# Designing a minibinder against a putative TIGR02293-family antitoxin

The target was a putative toxin-antitoxin system antitoxin component (TIGR02293 family) from Pseudomonadaceae, possibly a single domain of it.

Target sequence: MASAVIKRFTPSRRTDDSLWDEIGLPSRGEALYRVVRDGLRYSTFCQIAELAGTDSKLLAEILDISPTTAHRRAKAGRFSPHESDRIIRFAQALAAAVKLFEGDRVQARSWMQAPVKGLGNKPPVDMLATSVEAEAVLDLIGRLEHGIVA

Starting binder: MSKKEELIKEVVEKFGENFSEEQKEELEKYLAKQYDELMEKYGFTDEQVEKYFRGIRIELDSELLAEQ

Modelled complex:
């Protein structure tokens, strides 16, 4: 049986970096590498939590940052490079999810918190503390962005 | 008419303006299958599928465009 082969349009560009502009971070490249290597500012972490519809305490739990460590970082004003890398991966996943839903942050947050069968029935938000899990989340979002749903 | 059927008809009218009836029917079947998979496998709600479909573009394979 012959059927039409339908190719989804992959967005040729995303011209809106508004989420990254809101938190005062570059969205990619060497400037972002430097932010991570220098250690993310605690105030930026709080902004990311707000964009995710949560608070800094819960976001720290999501990213496996102990309450004791989070308290010390609040006083010091910066996270370590390793902690900063986890926080930025969270922001990247959130930004990618927002893109899937045409800028609708409410729907993106909602999707991030719901179990996804393609991720072993785990919410994406529960998979962002380790690099292997975060890569799986970002890879799945990337496949959806390209419209390859089979 | 269900939300699924309404959304699919809207998408077909938007992107299938120059499609034959056979091509429209194939597009409808494709979208119905994608709708179900997005909800079942990827955890989308009806509203999330609607937002997702509004952000994609639909192209036919080049061999289908060689209609003559």

All structures and outcomes were computed, and none was verified by experiment.

## Trial 1

The binder first received p.Leu27Phe/p.Gln34Asn/p.Glu47Ser. Its Leu27 had packed against target Ile6 and its Gln34 against target Val149, while its Glu47 hydrogen-bonded to target Gln107. All told, the variant was predicted to bind about as well as the starting design, which remained the current lead. Phe27 additionally reached target Phe9 and Asn34 moved to target Ile148, perhaps offsetting lost polar contacts with target Gln107 and Lys117.

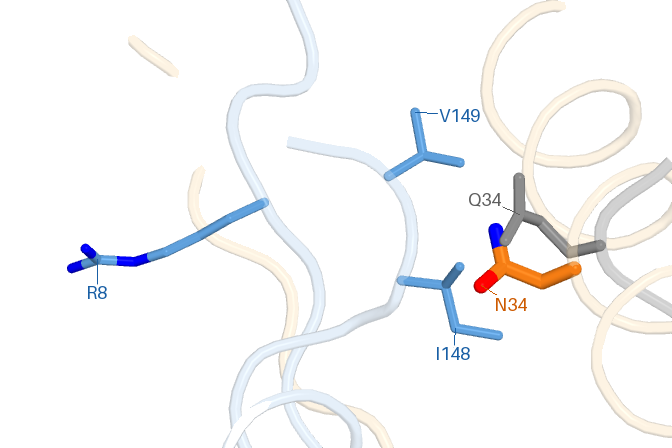
Close-up of p.Gln34Asn near target Ile148 and Val149, with the old side chain gray, the new one orange and target residues blue. Dashes in these pictures mark polar contacts in a single prediction; the text follows the consensus of the predictions, so the two can differ.

## Trial 2

In p.Glu40Arg/p.Tyr42Lys, the glutamate had formed a salt bridge with target Lys117, and the tyrosine had packed against target Leu140 and Leu144, its backbone hydrogen-bonding to target Trp111. Carrying these changes, the binder was predicted to be far weaker. No reliable pose emerged. Positive charge plausibly suited neither the neighboring lysine nor the leucine surface.

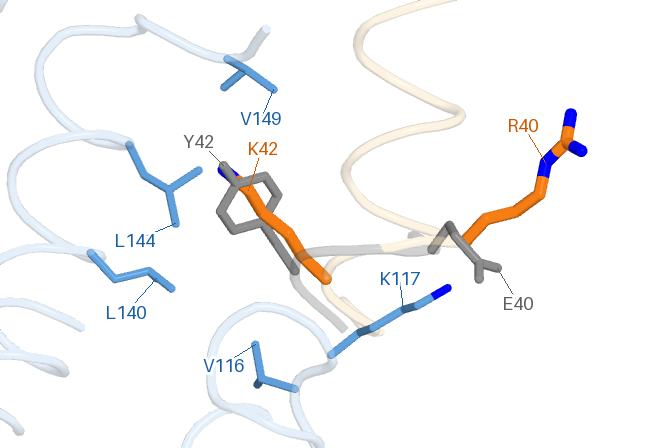
Changes p.Glu40Arg/p.Tyr42Lys overlaid on the earlier pose, near target Lys117, Leu140 and Leu144.

## Trial 3

The pair p.Glu40Gln/p.Tyr52Val altered the same salt bridge and a helix 3 tyrosine that lay against target Leu100 and Leu144, hydrogen-bonding to the latter's backbone. The modeled complex suggested looser binding. Gln40 only grazed target Lys117, and Val52 met target Phe101 instead of the leucines, probably being too short to stand in for tyrosine.

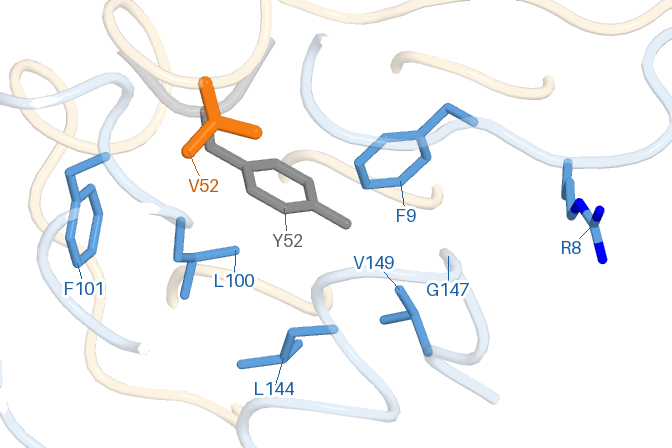
Change p.Tyr52Val among target Leu100, Phe101 and Leu144.

## Trial 4

The set p.Glu40Arg/p.Phe44Leu/p.Asp61Gln replaced the partner of target Lys117, a loop phenylalanine resting on target Phe101, Trp111 and Leu144, and an aspartate paired backbone to backbone with target Val5. The variant was predicted to associate less readily than the current lead. Gln61 hydrogen-bonded to target Arg8 and Thr10, but charge repulsion between Arg40 and target Lys117, and Leu44's failure to reach target Leu144, may have outweighed this.

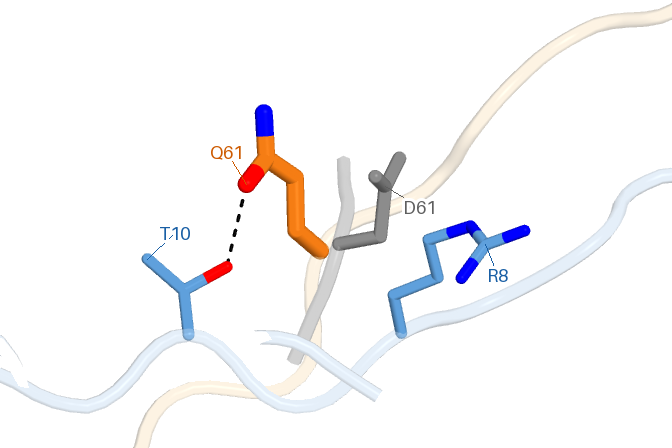
Change p.Asp61Gln near target Arg8 and Thr10, with the old binder overlaid on the new pose.

## Trial 5

In p.Gln34Ser/p.Val49Ile/p.Arg54Ala, only the glutamine had a steady partner, target Val149. When introduced, these changes improved predicted binding, and the variant became the current lead. Ser34 and Ala54 merely brushed target Ile148 and Glu102, respectively, and Ile49 had no lasting contact. Binder Glu37 gained packing against target Ile148, while binder Glu40 lost its salt bridge. These contacts did not clearly explain the gain.

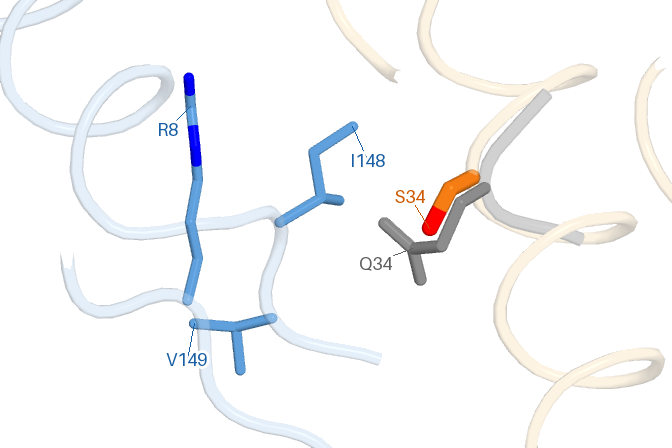
Change p.Gln34Ser near target Ile148 and Val149.

## Trial 6

Next came p.Lys3Phe/p.Asp61Tyr. The lysine had no stable target contact, and the aspartate now only skimmed target Ala4, Val5 and Lys7. With these changes, predicted binding improved, and this variant became the current lead, retaining the trial 5 changes.

Neither new ring engaged the target steadily, but the pose shifted. Binder Lys14 and Arg57 gained hydrogen bonds to the backbones of target Phe9 and Leu100, respectively, and binder Ala54 packed against target Phe9. Binder Glu40 again paired with target Lys117. The benefit was therefore probably indirect, and could not be assigned to either change.

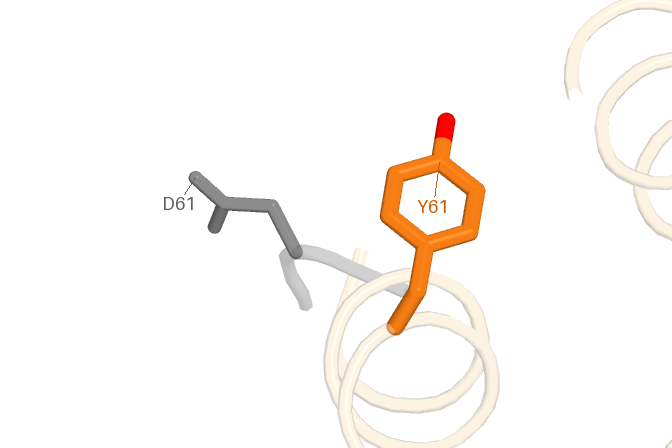
Change p.Asp61Tyr, with the old binder overlaid on the new pose and no target residue close enough to draw.

## Trial 7

Before p.Phe53Trp/p.Ala54Arg/p.Tyr61Thr, the phenylalanine grazed target Ile6, the alanine packed against target Phe9, and the tyrosine had no steady partner. Overall, the variant was predicted to bind far more weakly. The pose moved, and binder Lys14 and Arg57 lost their recently gained hydrogen bonds. Arg54 gave up target Phe9, so restoring a long, charged residue there may have disfavored the current lead's arrangement.

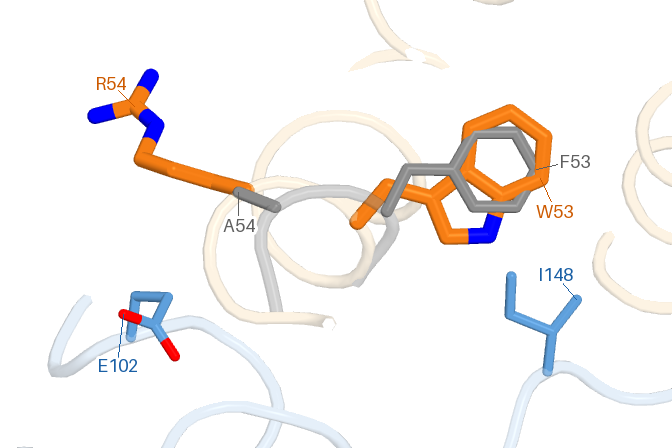
Changes p.Phe53Trp/p.Ala54Arg near target Glu102 and Ile148, with the old binder overlaid on the new pose.

## Trial 8

The pair p.Tyr52Phe/p.Phe53Glu removed the hydroxyl from the tyrosine bonded to target Leu144 and put a charge where phenylalanine had brushed target Ile6. With both changes, the binder was probably much weaker than the current lead, according to the prediction. It could not be placed with confidence. The missing hydrogen bond, or damage to the binder's own packing by Glu53, could have been responsible.

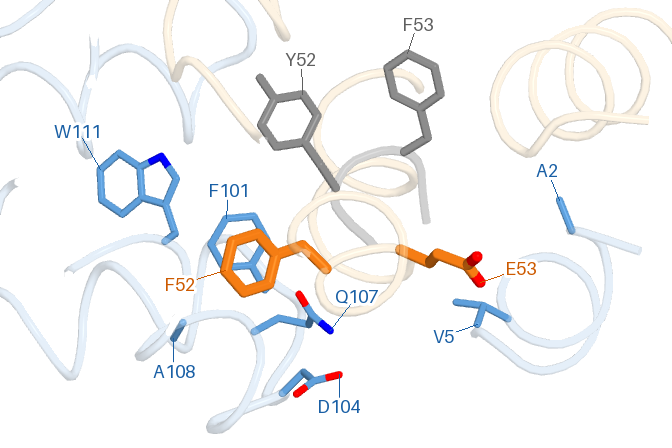
Changes p.Tyr52Phe/p.Phe53Glu overlaid on the earlier pose, near target Val5, Phe101 and Trp111.

## Trial 9

In p.Asp46Glu/p.Tyr52Met, the aspartate had no regular target contact, whereas the tyrosine engaged target Leu100 and Leu144. Modeling suggested that binding loosened greatly. Met52 packed against target Leu100 and Phe101 but lost Leu144, and binder Lys14 and Ala54 lost their bond and packing with target Phe9. Methionine apparently supplied hydrophobic bulk without tyrosine's anchoring hydrogen bond.

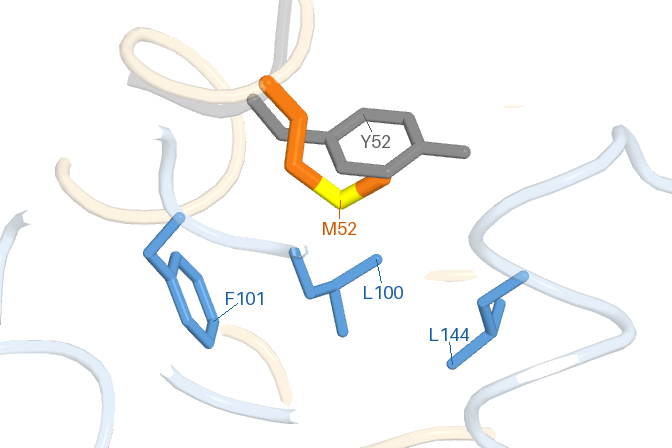
Change p.Tyr52Met near target Leu100, Phe101 and Leu144, with the old binder overlaid on the new pose.

## Trial 10

The same change recurred in p.Lys14Glu/p.Tyr52Met/p.Glu63Asn. The lysine had packed against target Ile6 and bonded to target Phe9's backbone, while Glu63 had no steady partner. Predicted association was much poorer than for the current lead. Glu14 disengaged, Met52 again missed target Leu144, and binder Arg57 lost its links to target Leu100 and Glu102. Glutamate's inability to donate a hydrogen bond may have compounded the loss of tyrosine.

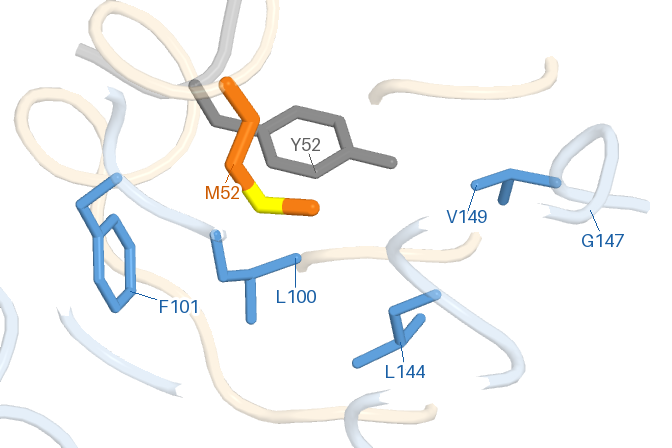
Change p.Tyr52Met beside target Leu100, Phe101 and Leu144.

## Trial 11

The set p.Leu38Met/p.Gly55Phe/p.Ile56Gln altered light contacts: the leucine with target Leu144, the glycine and isoleucine with target Phe9 and Glu102, and the isoleucine also with target Arg13. These changes severely impaired predicted binding. Met38 packed against target Leu144 and Phe55 against target Lys99, Glu102 and Glu145, but Gln56 disengaged and binder Arg57 lost its bonds to target Leu100 and Glu102. The bulky ring may have displaced that arginine.

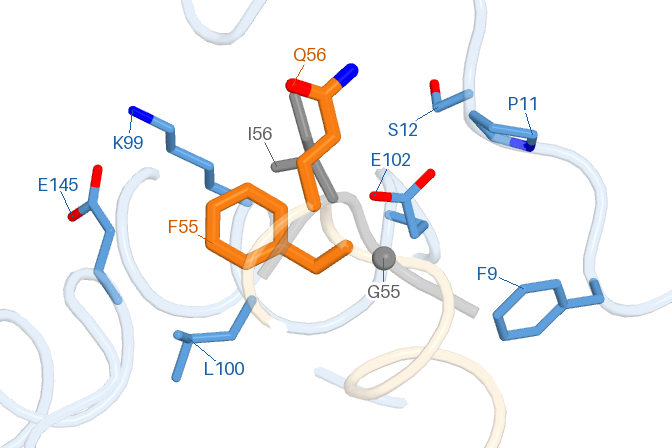
Changes p.Gly55Phe/p.Ile56Gln near target Phe9, Lys99, Glu102 and Glu145.

## Trial 12

In p.Lys14Arg/p.Glu50Leu, the lysine had contacted target Ile6 and Phe9, and the glutamate had rested on target Val5. Adopting both brought no clear change in predicted binding, and the current lead stood. Arg14 preserved the hydrogen bond to target Phe9's backbone, as befits another donor. Leu50 spread across target Val5, Ile6 and Phe9, a gain perhaps offset by binder Gln48 losing a hydrogen bond to target Gln107.

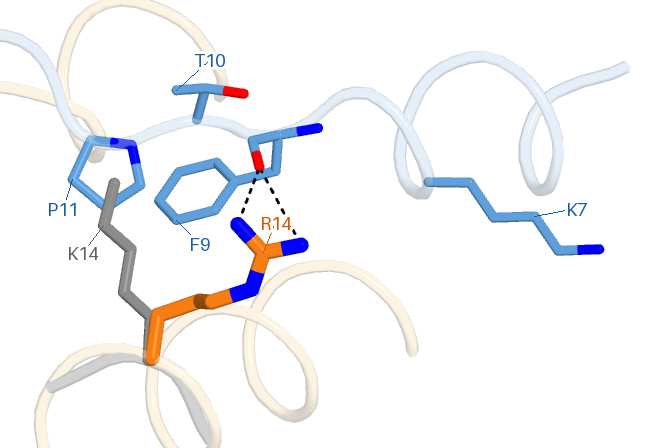
Change p.Lys14Arg near target Phe9 and Pro11, with the old binder overlaid on the new pose.

## Trial 13

The set p.Lys33His/p.Leu38Ala/p.Lys41Asn fell in helix 2. Lys33 had grazed target Val149 and Ala150, and Leu38 target Leu144, while Lys41 paired through its backbone with target Lys117 and Gly118. On balance, the variant was predicted to bind much as before and was not retained. His33 packed against target Ala150, and Ala38 brushed target Ile148. Asn41 kept the backbone bonds, which probably needed no particular side chain.

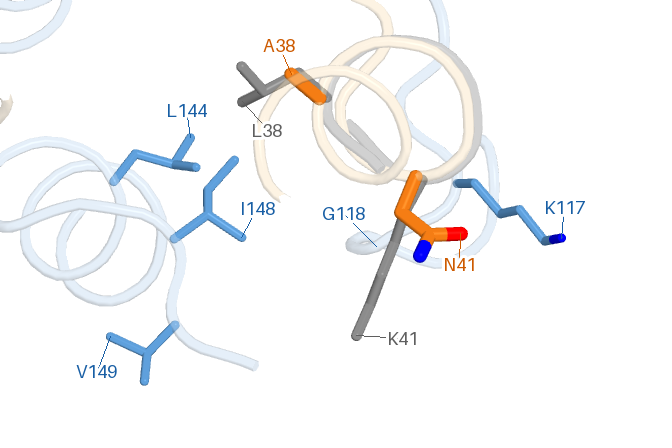
Changes p.Leu38Ala/p.Lys41Asn near target Lys117, Gly118, Leu144 and Ile148.

## Trial 14

The pair p.Glu37Tyr/p.Tyr52His replaced a glutamate skimming target Ala150 and the tyrosine spanning target Leu100 and Leu144. Carrying them, the binder was expected to be far weaker. Tyr37 made only glancing contact with target Ile148, and His52 bonded to the backbone of target Leu100 rather than Leu144. The shorter ring may have encouraged the accompanying pose shift, which cost contacts with target Phe9.

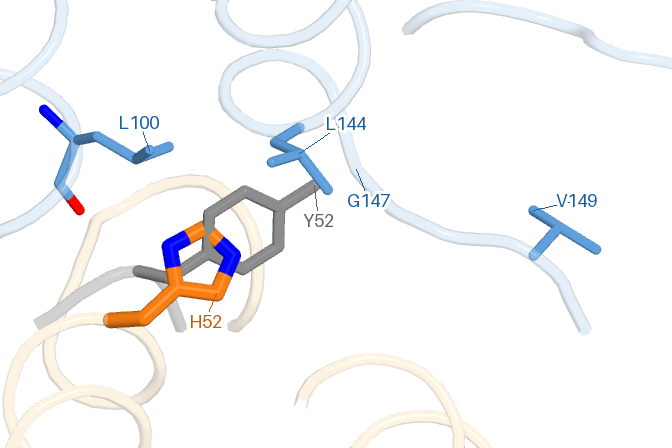
Change p.Tyr52His near target Leu100 and Leu144.

## Trial 15

Before p.Glu6Phe/p.Glu40Asp/p.Gly55Pro, Glu6 brushed target Met1, Glu40 paired with target Lys117, and Gly55 lay lightly against target Phe9 and Glu102. The model suggested much looser binding. Without a trustworthy pose the cause was uncertain, although proline could have distorted the loop leading to binder Arg57.

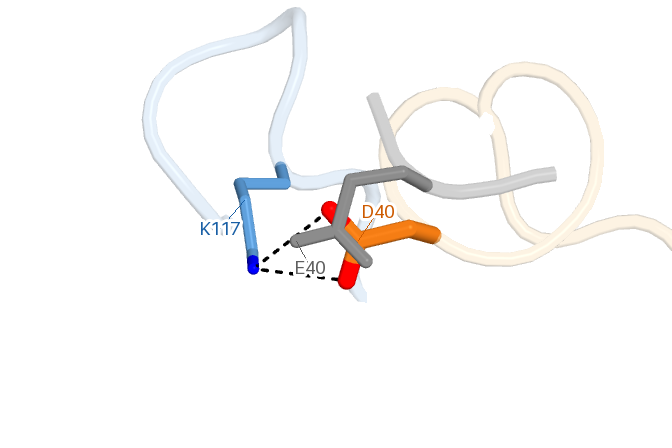
Change p.Glu40Asp near target Lys117.

## Trial 16

The set p.Phe3Leu/p.Lys4Arg/p.Tyr52Met combined two helix 1 positions lacking steady contacts with the tyrosine bonded to target Leu144. The variant was predicted to associate far less readily, and no dependable pose was found. Methionine at position 52 had now accompanied a large loss in three different combinations, making it the likeliest cause.

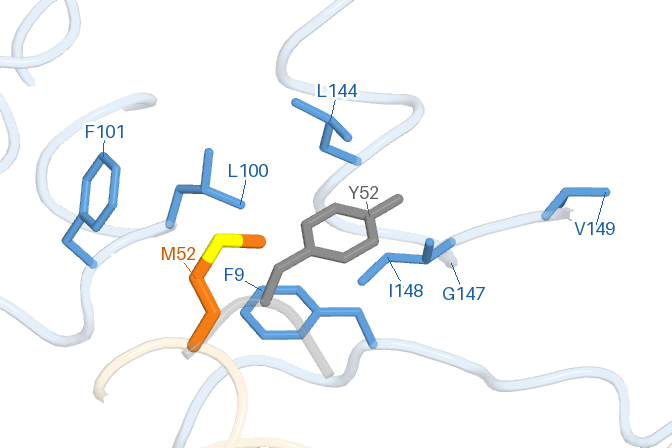
Change p.Tyr52Met near target Phe9, Leu100, Phe101 and Leu144.

## Trial 17

In p.Arg57Trp/p.Glu63Gln, the glutamate had no lasting contact, but the arginine formed salt bridges with target Glu102 and Glu145 and hydrogen bonds to the backbones of target Leu100 and Glu145. Once introduced, the pair greatly impaired predicted binding. Neither new residue held the target, and the pose shifted. Uncharged tryptophan presumably could not satisfy this acidic site.

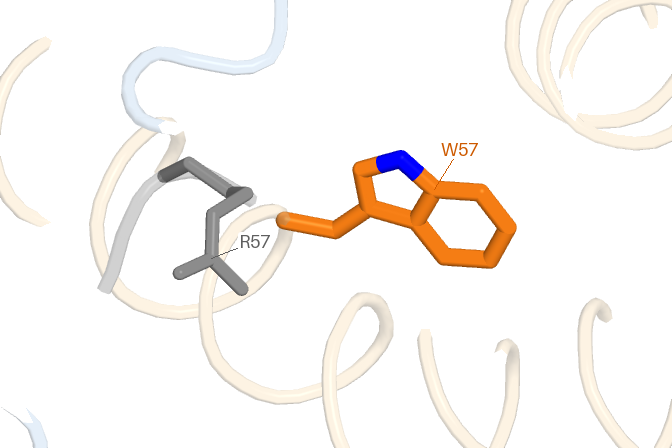
Change p.Arg57Trp, with the old binder overlaid on the new pose and no target residue within drawing range.

## Trial 18

The set p.Glu40Asp/p.Glu47Asn/p.Arg57Leu altered the partners of target Lys117, Gln107 and the Glu102–Glu145 site, respectively. The predicted result was a large loss of binding. In a shifted pose, Asp40 scarcely reached target Lys117, and Asn47 and Leu57 disengaged. Losing arginine probably mattered most, since the other contacts had lapsed without net penalty in trial 1.

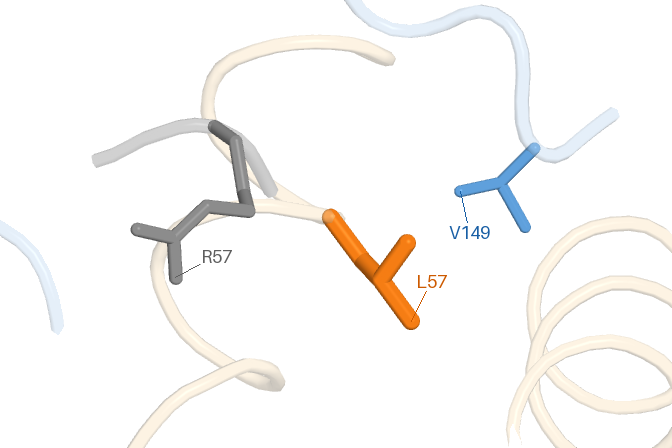
Change p.Arg57Leu near target Val149, with the old binder overlaid on the new pose.

## Trial 19

In p.Lys33Val/p.Phe44Val/p.Glu59Tyr, the lysine had brushed target Val149 and Ala150 and the glutamate target Pro11, while the phenylalanine packed against target Phe101, Trp111 and Leu144. Taken together, the changes were predicted to weaken binding greatly. No credible pose resulted. Valine, smaller still than the leucine of trial 4, probably left this hydrophobic patch underfilled.

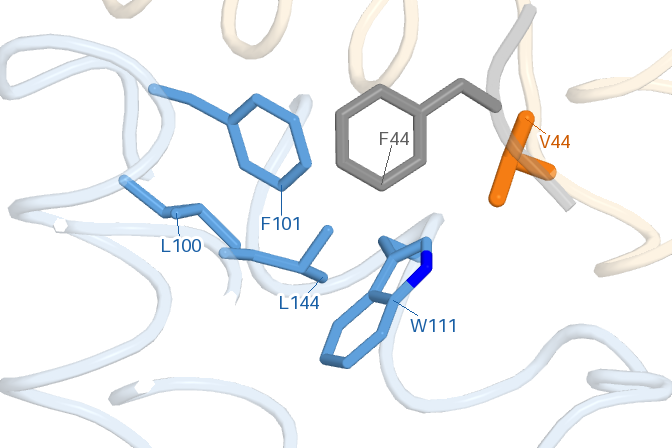
Change p.Phe44Val overlaid on the earlier pose, among target Phe101, Trp111 and Leu144.

## What the target wants from a binder

The best design was that of trial 6, carrying p.Lys3Phe/p.Gln34Ser/p.Val49Ile/p.Arg54Ala/p.Asp61Tyr. It was predicted to bind far better than the starting design, with a confidently modeled interface.

Final binder: MSFKEELIKEVVEKFGENFSEEQKEELEKYLAKSYDELMEKYGFTDEQIEKYFAGIRIELYSELLAEQ

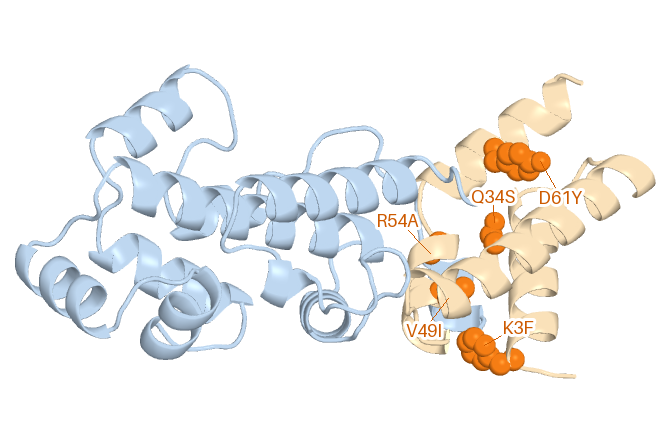
The final complex, with the target pale blue, the binder pale orange and side chains differing from the start as orange spheres.

The predictions favored aromatic binder residues over the hydrophobic surface formed by target Leu100, Phe101, Trp111, Leu140 and Leu144: Tyr42, Phe44 and especially Tyr52, which also bonded to target Leu144's backbone. They favored arginine at binder position 57 for target Glu102 and Glu145, and, facing target Phe9, a donor such as lysine or arginine at 14 and a small residue at 54. Binder Gln48 and Lys51 supplied polar contacts to target Gln107 and Asp104, although neither was varied. Glutamate at binder position 40 suited target Lys117, but its salt bridge appeared dispensable, and positions 41 and 47 tolerated some substitution.

Because changes were always made in groups, these preferences remained inferences. The predictions argued against replacing binder Tyr52, shrinking Phe44, putting positive charge at 40 or 42, placing a bulky or rigid residue at Gly55, and exchanging Arg57 for a hydrophobic side chain.